# Substitutions in a minibinder against a bacterial antibiotic biosynthesis monooxygenase

The target was a bacterial antibiotic biosynthesis monooxygenase.

Target sequence: MIARTWNGRVPAHHADGFERHLLATGVAEAARLAGYAGAQILRDEANGHVEFRLITYWDDWAAIRRFAGEELTAAVLYPGDEAYELIPGTTVRHHLVSFGHPLTERPDAA

Starting minibinder sequence: SLSEEELFIALYRIFREFRPRAEKLSKADQKAIRLETYRVLIGTPGEESDDELRERVKDLSPEAQEIALEMLKRVRRARRGEADQ

Predicted structure:
């Protein structure tokens, strides 16, 4: 299993809109492909911005190539990203997943 | 060259400066400027000449061309690792 990590930053007032856009574009497109194994969206807020980290999980390199094409380290970017004042990472990193514990649904804090 | 964080700060300052200037333009010109800025932002650093940038914005209104060209040149400069500040 291979993790593919992308980062991008938007102004904080665009954060919720951009997340919906990211789910509807990159995550939705990835999720339709054979060999897709899941995704996580992480946020870090600082200085009036939100940095998004999108991690997608894939069975093998062939699956990633179906999504990203031959330039594996190039980010897959989408029309409409610019509406959110996105400053994108134009490259991505890949890591072999050497150990994973499945995430479980956490109870809401009471 | 600029660190990743320094580049982000430089680009964000550019966007903050130009946002109120661009908001006076037509919606079509605003959309076109955002699109062309994004293209420079995601392109390979140093690939676009001044003449190529002018060509990309030639169909905008004269005011929009001036704003766009100034913004695009600053974004390109930041992407090349040339600090404006």
């Amino acid at each position: 299993m291979i993790a593919r990590t992308w980062n991008g930053r938007v102004p904080a007032h665009h954060a919720d809109g951009f997340e919906r856009h990211l789910l509807a574009t990159g995550v939705a497109e990835a999720a339709r492909l054979a060999g897709y194994a899941g995704a996580q969206i992480l946020r870090d807020e600082a200085n009036g911005h939100v940095e998004f980290r999108l991690i997608t999980y894939w069975d093998d390199w062939a699956a990633i190539r179906r999504f990203a094409g031959e330039e594996l380290t190039a980010a897959v970017l989408y029309p409409g990203d610019e509406a959110y004042e996105l400053i994108p990472g134009t490259t991505v990193r890949h890591h072999l997943v050497s150990f994973g514990h499945p995430l479980t649904e956490r109870p809401d804090a009471a | 060259s600029l660190s990743e964080e320094e580049l982000f700060i430089a680009l964000y300052r550019i966007f903050r400066e130009f946002r109120p200037r661009a908001e006076k333009l037509s919606k079509a010109d605003q959309k076109a400027i955002r699109l062309e800025t994004y293209r420079v932002l995601i392109g390979t650093p140093g690939e676009e000449s001044d003449d190529e940038l002018r060509e990309r914005v030639k169909d905008l209104s004269p005011e929009a061309q001036e704003i766009a060209l100034e913004m695009l040149k600053r974004v390109r400069r930041a992407r090349r690792g040339e600090a404006d500040q």

All structures and binding effects described here, however plausible, were computed rather than measured.

## I42R

Ile42, in helix 2 of the binder, lay against target Leu77 and was replaced with arginine. With I42R, the variant was predicted to rank below the starting design, which remained the current lead. The model could not place it reliably on the target. A long, charged side chain was probably a poor partner for the nonpolar leucine.

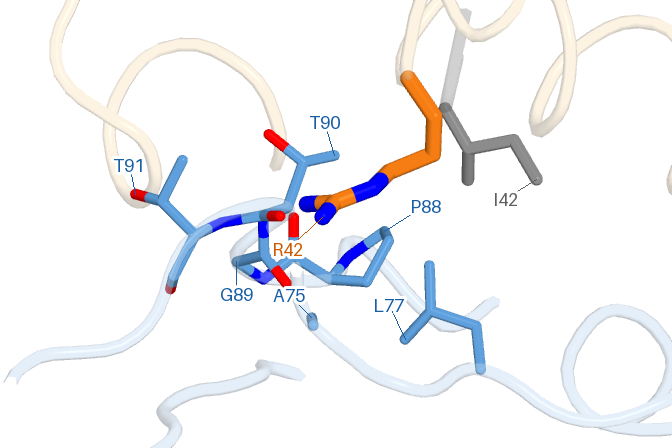
I42R overlaid on the earlier design's pose, with the old side chain in gray, the new one in orange and target residues, including Leu77, Pro88 and Thr90, in blue. These views use one predicted model apiece and draw its polar contacts as dashes; the text counts only contacts that most of the models share.

## Y12W

Binder Tyr12, in helix 1, rested on target His49 and was changed to tryptophan. Binding of the Y12W variant was expected to be weaker than that of the current lead, and it was set aside. No dependable binding arrangement emerged, so the contacts could not explain why the larger ring fared worse in this sequence.

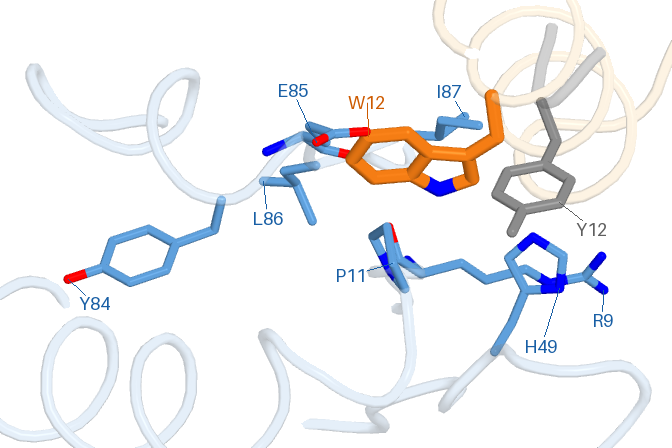
Y12W superimposed on the earlier design's pose, near target Arg9, Pro11, His49 and Ile87.

## F15Y

F15Y added a hydroxyl to binder Phe15, a helix 1 residue in contact with target Ile87. Predicted binding worsened, and phenylalanine was retained. The variant's position on the target was uncertain. One possible reason was the cost of drawing a hydroxyl out of water toward an isoleucine side chain, which cannot form hydrogen bonds.

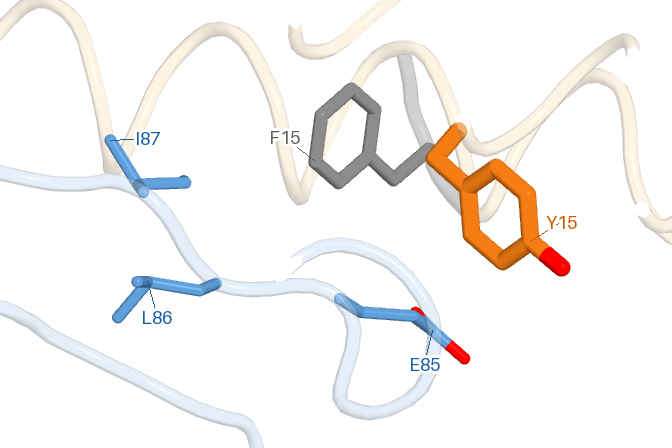
F15Y laid onto the earlier design's pose, beside target Glu85, Leu86 and Ile87.

## Y12L

Binder Tyr12, the neighbor of target His49, was next replaced with leucine. According to the model, Y12L likely enhanced binding, and the variant became the current lead. Leu12 met the same histidine, showing that this modelled contact did not require an aromatic ring. A compact, wholly nonpolar side chain may have fitted more easily, although the contacts alone did not account for the gain.

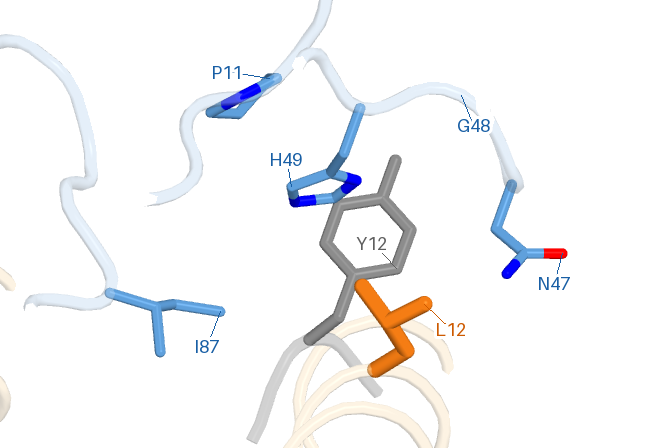
Y12L with target Pro11, Asn47, Gly48, His49 and Ile87.

## I42F

In the design now carrying Leu12, phenylalanine replaced binder Ile42, which had touched target Leu77. This variant ranked far below the current lead as a predicted binder and was dropped. It had no well-defined placement on the target. Since phenylalanine is also hydrophobic, the result suggested that size and shape mattered here: both it and arginine reach farther than the branched isoleucine.

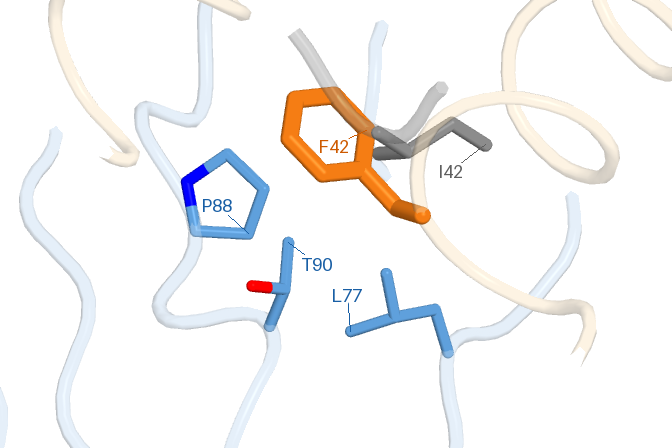
I42F with target Leu77, Pro88 and Thr90.

## R19Q

Binder Arg19, in helix 1, only grazed target Glu85 in the current lead and was changed to glutamine. For R19Q, binding was expected to be much weaker, so arginine stayed. The model did not settle on a complex. Arg19 had formed a salt bridge with Glu85 in the starting design, and because opposite charges attract beyond direct contact, even a loose pairing may have helped position the binder.

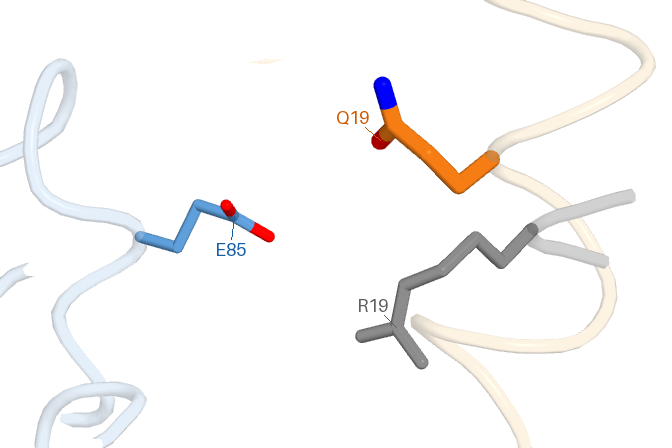
R19Q with target Glu85.

## I9D

I9D put aspartate in place of binder Ile9, a helix 1 residue that made only glancing contact with target Asn47. Computed binding deteriorated sharply, and the substitution was discarded. No reliable bound structure was obtained, and so slight an original contact did not explain the loss. Aspartate is generally unfavorable within helices, so it may have unsettled helix 1 or brought a charge too close to its nonpolar face.

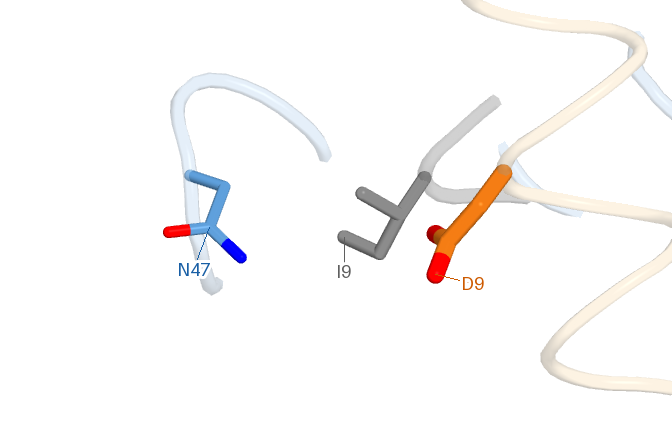
I9D with target Asn47.

## F8E

Binder Phe8, in helix 1, nestled against target Arg9, His49 and Ile87 and was replaced with glutamate. The model indicated that F8E likely diminished binding greatly, and the current lead was unchanged. The variant's binding geometry was unresolved. Glutamate could in principle pair with Arg9, but any such attraction apparently failed to replace a flat ring that bridged the target's strands and the loop bearing Ile87.

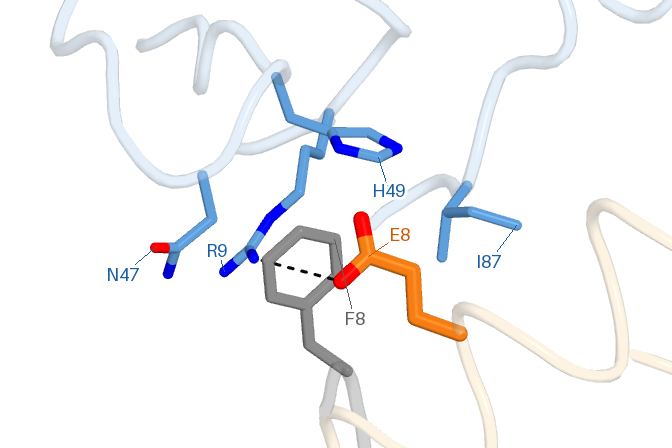
F8E with target Arg9, Asn47, His49 and Ile87.

## F8Y

Tyrosine was then substituted for binder Phe8, adding a hydroxyl to the ring that sat among target Arg9, His49 and Ile87. With F8Y, the binder was predicted to rank far behind the current lead, and Phe8 was kept. Again there was no trustworthy model of the complex. An aromatic ring alone seemed insufficient, perhaps because the site offered the hydroxyl neither room nor a well-placed partner.

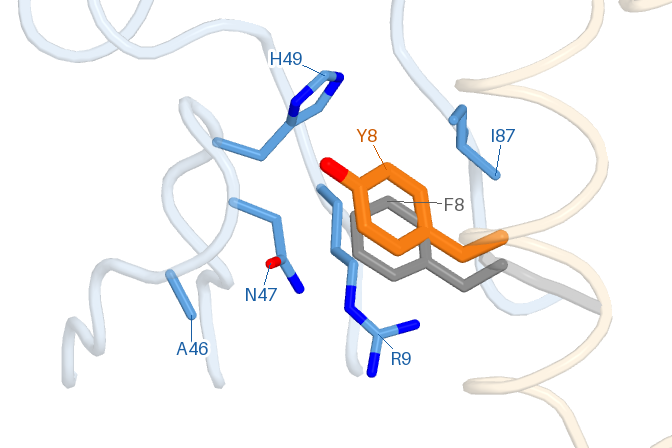
F8Y overlaid on the earlier design's pose, near target Arg9, Asn47, His49 and Ile87.

## E5Q

Binder Glu5, near the start of helix 1, formed a salt bridge with target Arg9 and was changed to glutamine. The E5Q variant was expected to bind far more weakly than the current lead and was not carried forward. Its orientation on the target could not be established. Glutamine is close to glutamate in size and shape, which pointed to the negative charge as the important feature.

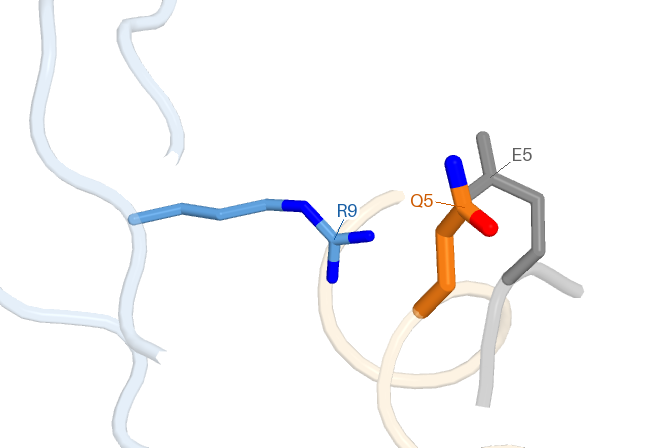
E5Q superimposed on the earlier design's pose, with target Arg9.

## L12N

L12N exchanged binder Leu12, which leaned on target His49, for asparagine. Modelled binding fell steeply, and the current lead stood. The prediction gave no firm picture of the new contacts. Asparagine branches much as leucine does but is polar and less suited to a helix, so it may have sacrificed both nonpolar contact and local stability.

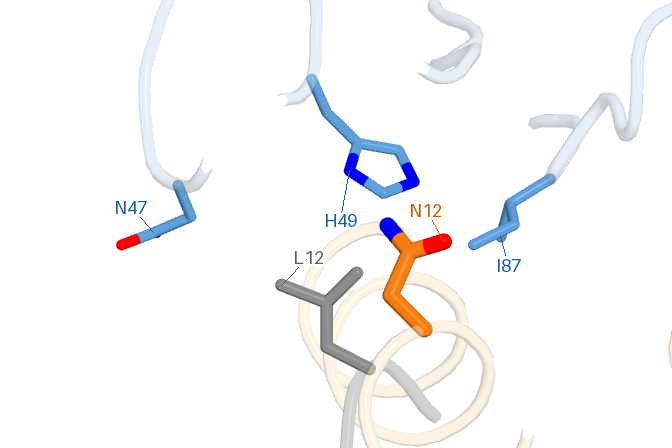
L12N laid onto the earlier design's pose, with target Asn47, His49 and Ile87.

## L12Q

Glutamine was also tested in place of binder Leu12, opposite target His49. By the model's account, L12Q likely caused a large loss of binding, and it was set aside. This variant also lacked a credible bound arrangement. Because helices accommodate glutamine well, the two amide substitutions together implicated lost hydrophobic surface more than helix disruption.

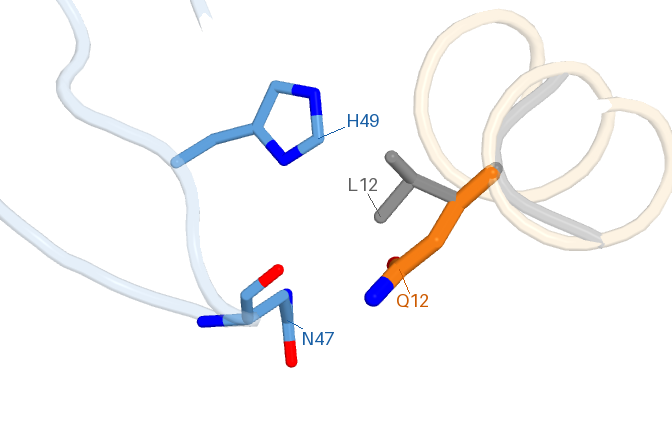
L12Q overlaid on the earlier design's pose, with target Asn47 and His49.

## M71K

Binder Met71, in helix 4, had no persistent contact with the target and was replaced with lysine. With M71K, the variant ranked above the current lead in predicted binding and succeeded it, carrying both Leu12 and Lys71 forward. Lys71 made no lasting contact with the target either, so direct interactions did not explain the improvement. An indirect effect on the binder's helix arrangement or overall charge was possible.

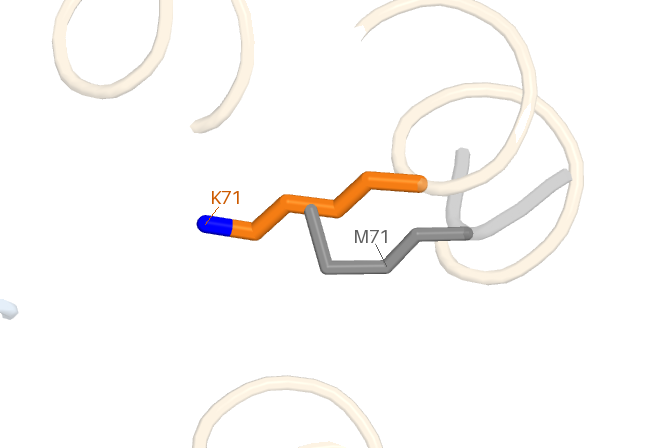
M71K, with no target residue near enough to be drawn.

## R19Q in the Lys71 background

Binder Arg19 was again changed to glutamine, this time in a design where it formed a salt bridge with target Glu85. Binding was expected to be far weaker than that of the current lead, and Arg19 was retained. Gln19 did not engage the target consistently. The shorter, neutral side chain presumably lacked both the reach and the charge to hold Glu85, in keeping with the earlier R19Q result.

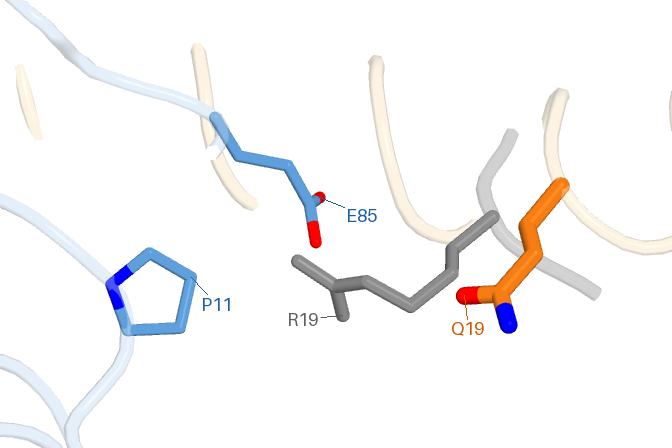
R19Q with target Pro11 and Glu85.

## L12W

L12W introduced tryptophan at binder Leu12, which had contacted target His49. Predicted binding improved, and the variant with Trp12 and Lys71 became the current lead. Trp12 kept the His49 contact and extended to target Pro11 and Gly48, so its broad ring probably helped by covering more surface.

Tryptophan at this position had lowered predicted binding in the starting design, and the two Trp12 variants differed only at binder residue 71. The benefit of the ring therefore appeared to depend on M71K, although the contacts did not reveal how.

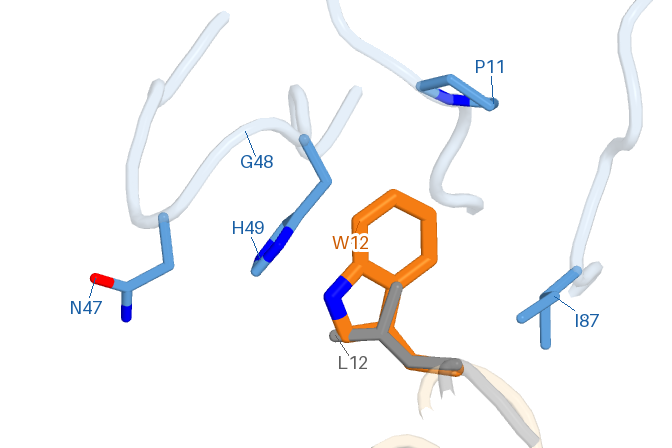
L12W with target Pro11, Asn47, Gly48, His49 and Ile87.

## L11T

Binder Leu11, in helix 1, abutted target Ile87 and was replaced with threonine. The calculation suggested that L11T greatly reduced binding, and leucine was kept. Thr11 still reached Ile87, but neighboring binder Trp12 lost its contact with target Gly48. Threonine is smaller, more polar and less favorable in a helix, and it may have altered how helix 1 was seated.

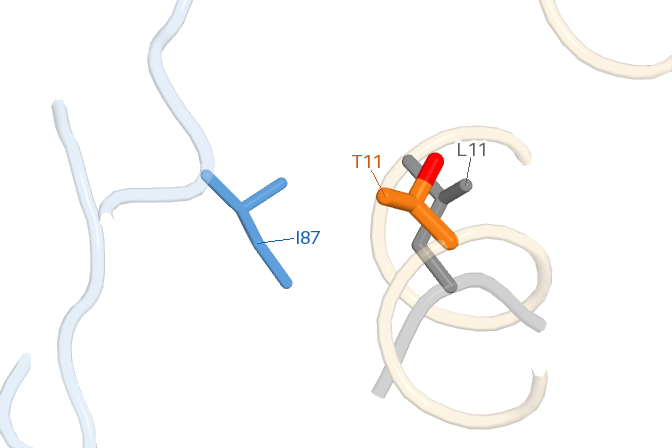
L11T with target Ile87.

## L35K

Binder Leu35, in helix 2, lay alongside target Glu82 and was changed to lysine. With L35K, the binder was predicted to rank about level with the current lead, which was left in place. Lys35 only brushed Glu82 and formed no salt bridge with it. A weak charge attraction may have offset the reduced packing, or the position may simply have contributed little.

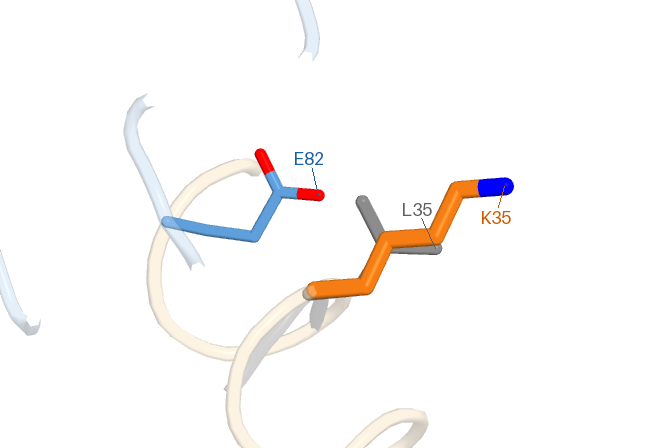
L35K with target Glu82.

## F8W

Tryptophan replaced binder Phe8 at its contact with target Arg9, His49 and Ile87. For the F8W variant, binding was expected to be much weaker than for the current lead, and the substitution was not adopted. The model found no convincing way to seat it on the target. Together with F8E and F8Y, this suggested a site closely matched to the size and nonpolar character of phenylalanine.

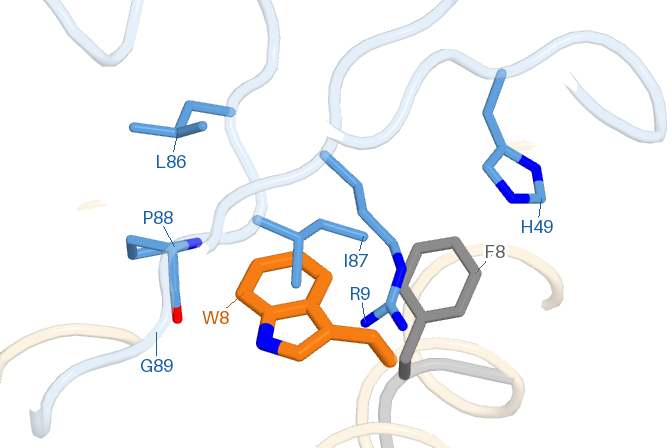
F8W superimposed on the earlier design's pose, near target Arg9, His49, Ile87 and Pro88.

## The design carrying Y12W and M71K

The best design arose through Y12L, M71K and L12W, and so differed from the start by Y12W and M71K. Its predicted binding was far better than that of the starting design, and its interface was modelled with confidence.

Final sequence: SLSEEELFIALWRIFREFRPRAEKLSKADQKAIRLETYRVLIGTPGEESDDELRERVKDLSPEAQEIALEKLKRVRRARRGEADQ

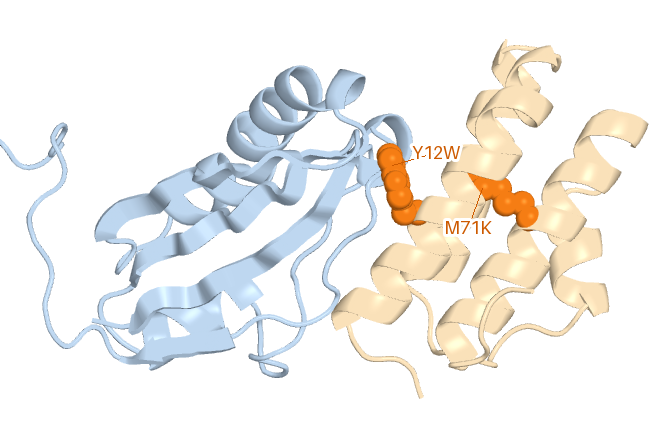
The whole final complex, with the target in pale blue, the binder in pale orange and the side chains changed by Y12W and M71K as orange spheres.

The predictions favored a hydrophobic face on binder helix 1 with a salt bridge at either end. Binder Phe8, Leu11 and Phe15 gathered around target Ile87, with Phe8 also meeting target Arg9 and His49, and Phe15 touching target Glu85. Flanking them, an acidic residue at binder position 5 paired with target Arg9, and a long basic residue at position 19 paired with target Glu85. Binder position 12 favored a hydrophobic side chain against target His49: leucine did best of those tested alongside Met71, whereas tryptophan surpassed it once Lys71 was present.

On binder helix 2, isoleucine was preferred at position 42 against target Leu77, while position 35 accepted leucine or lysine. Binder Tyr38 hydrogen-bonded to target Asp81 and lay against it and target Glu82, Leu86 and Pro88, but its importance was never tested by substitution.

The predictions argued against neutralizing either salt bridge, adding a hydroxyl to binder Phe8 or Phe15, or enlarging the side chains at binder positions 8 and 42. They also disfavored acidic residues at binder positions 8 and 9, threonine at 11 and polar amides at 12. Overall, the modelled target preferred closely fitting nonpolar side chains held between two complementary charges.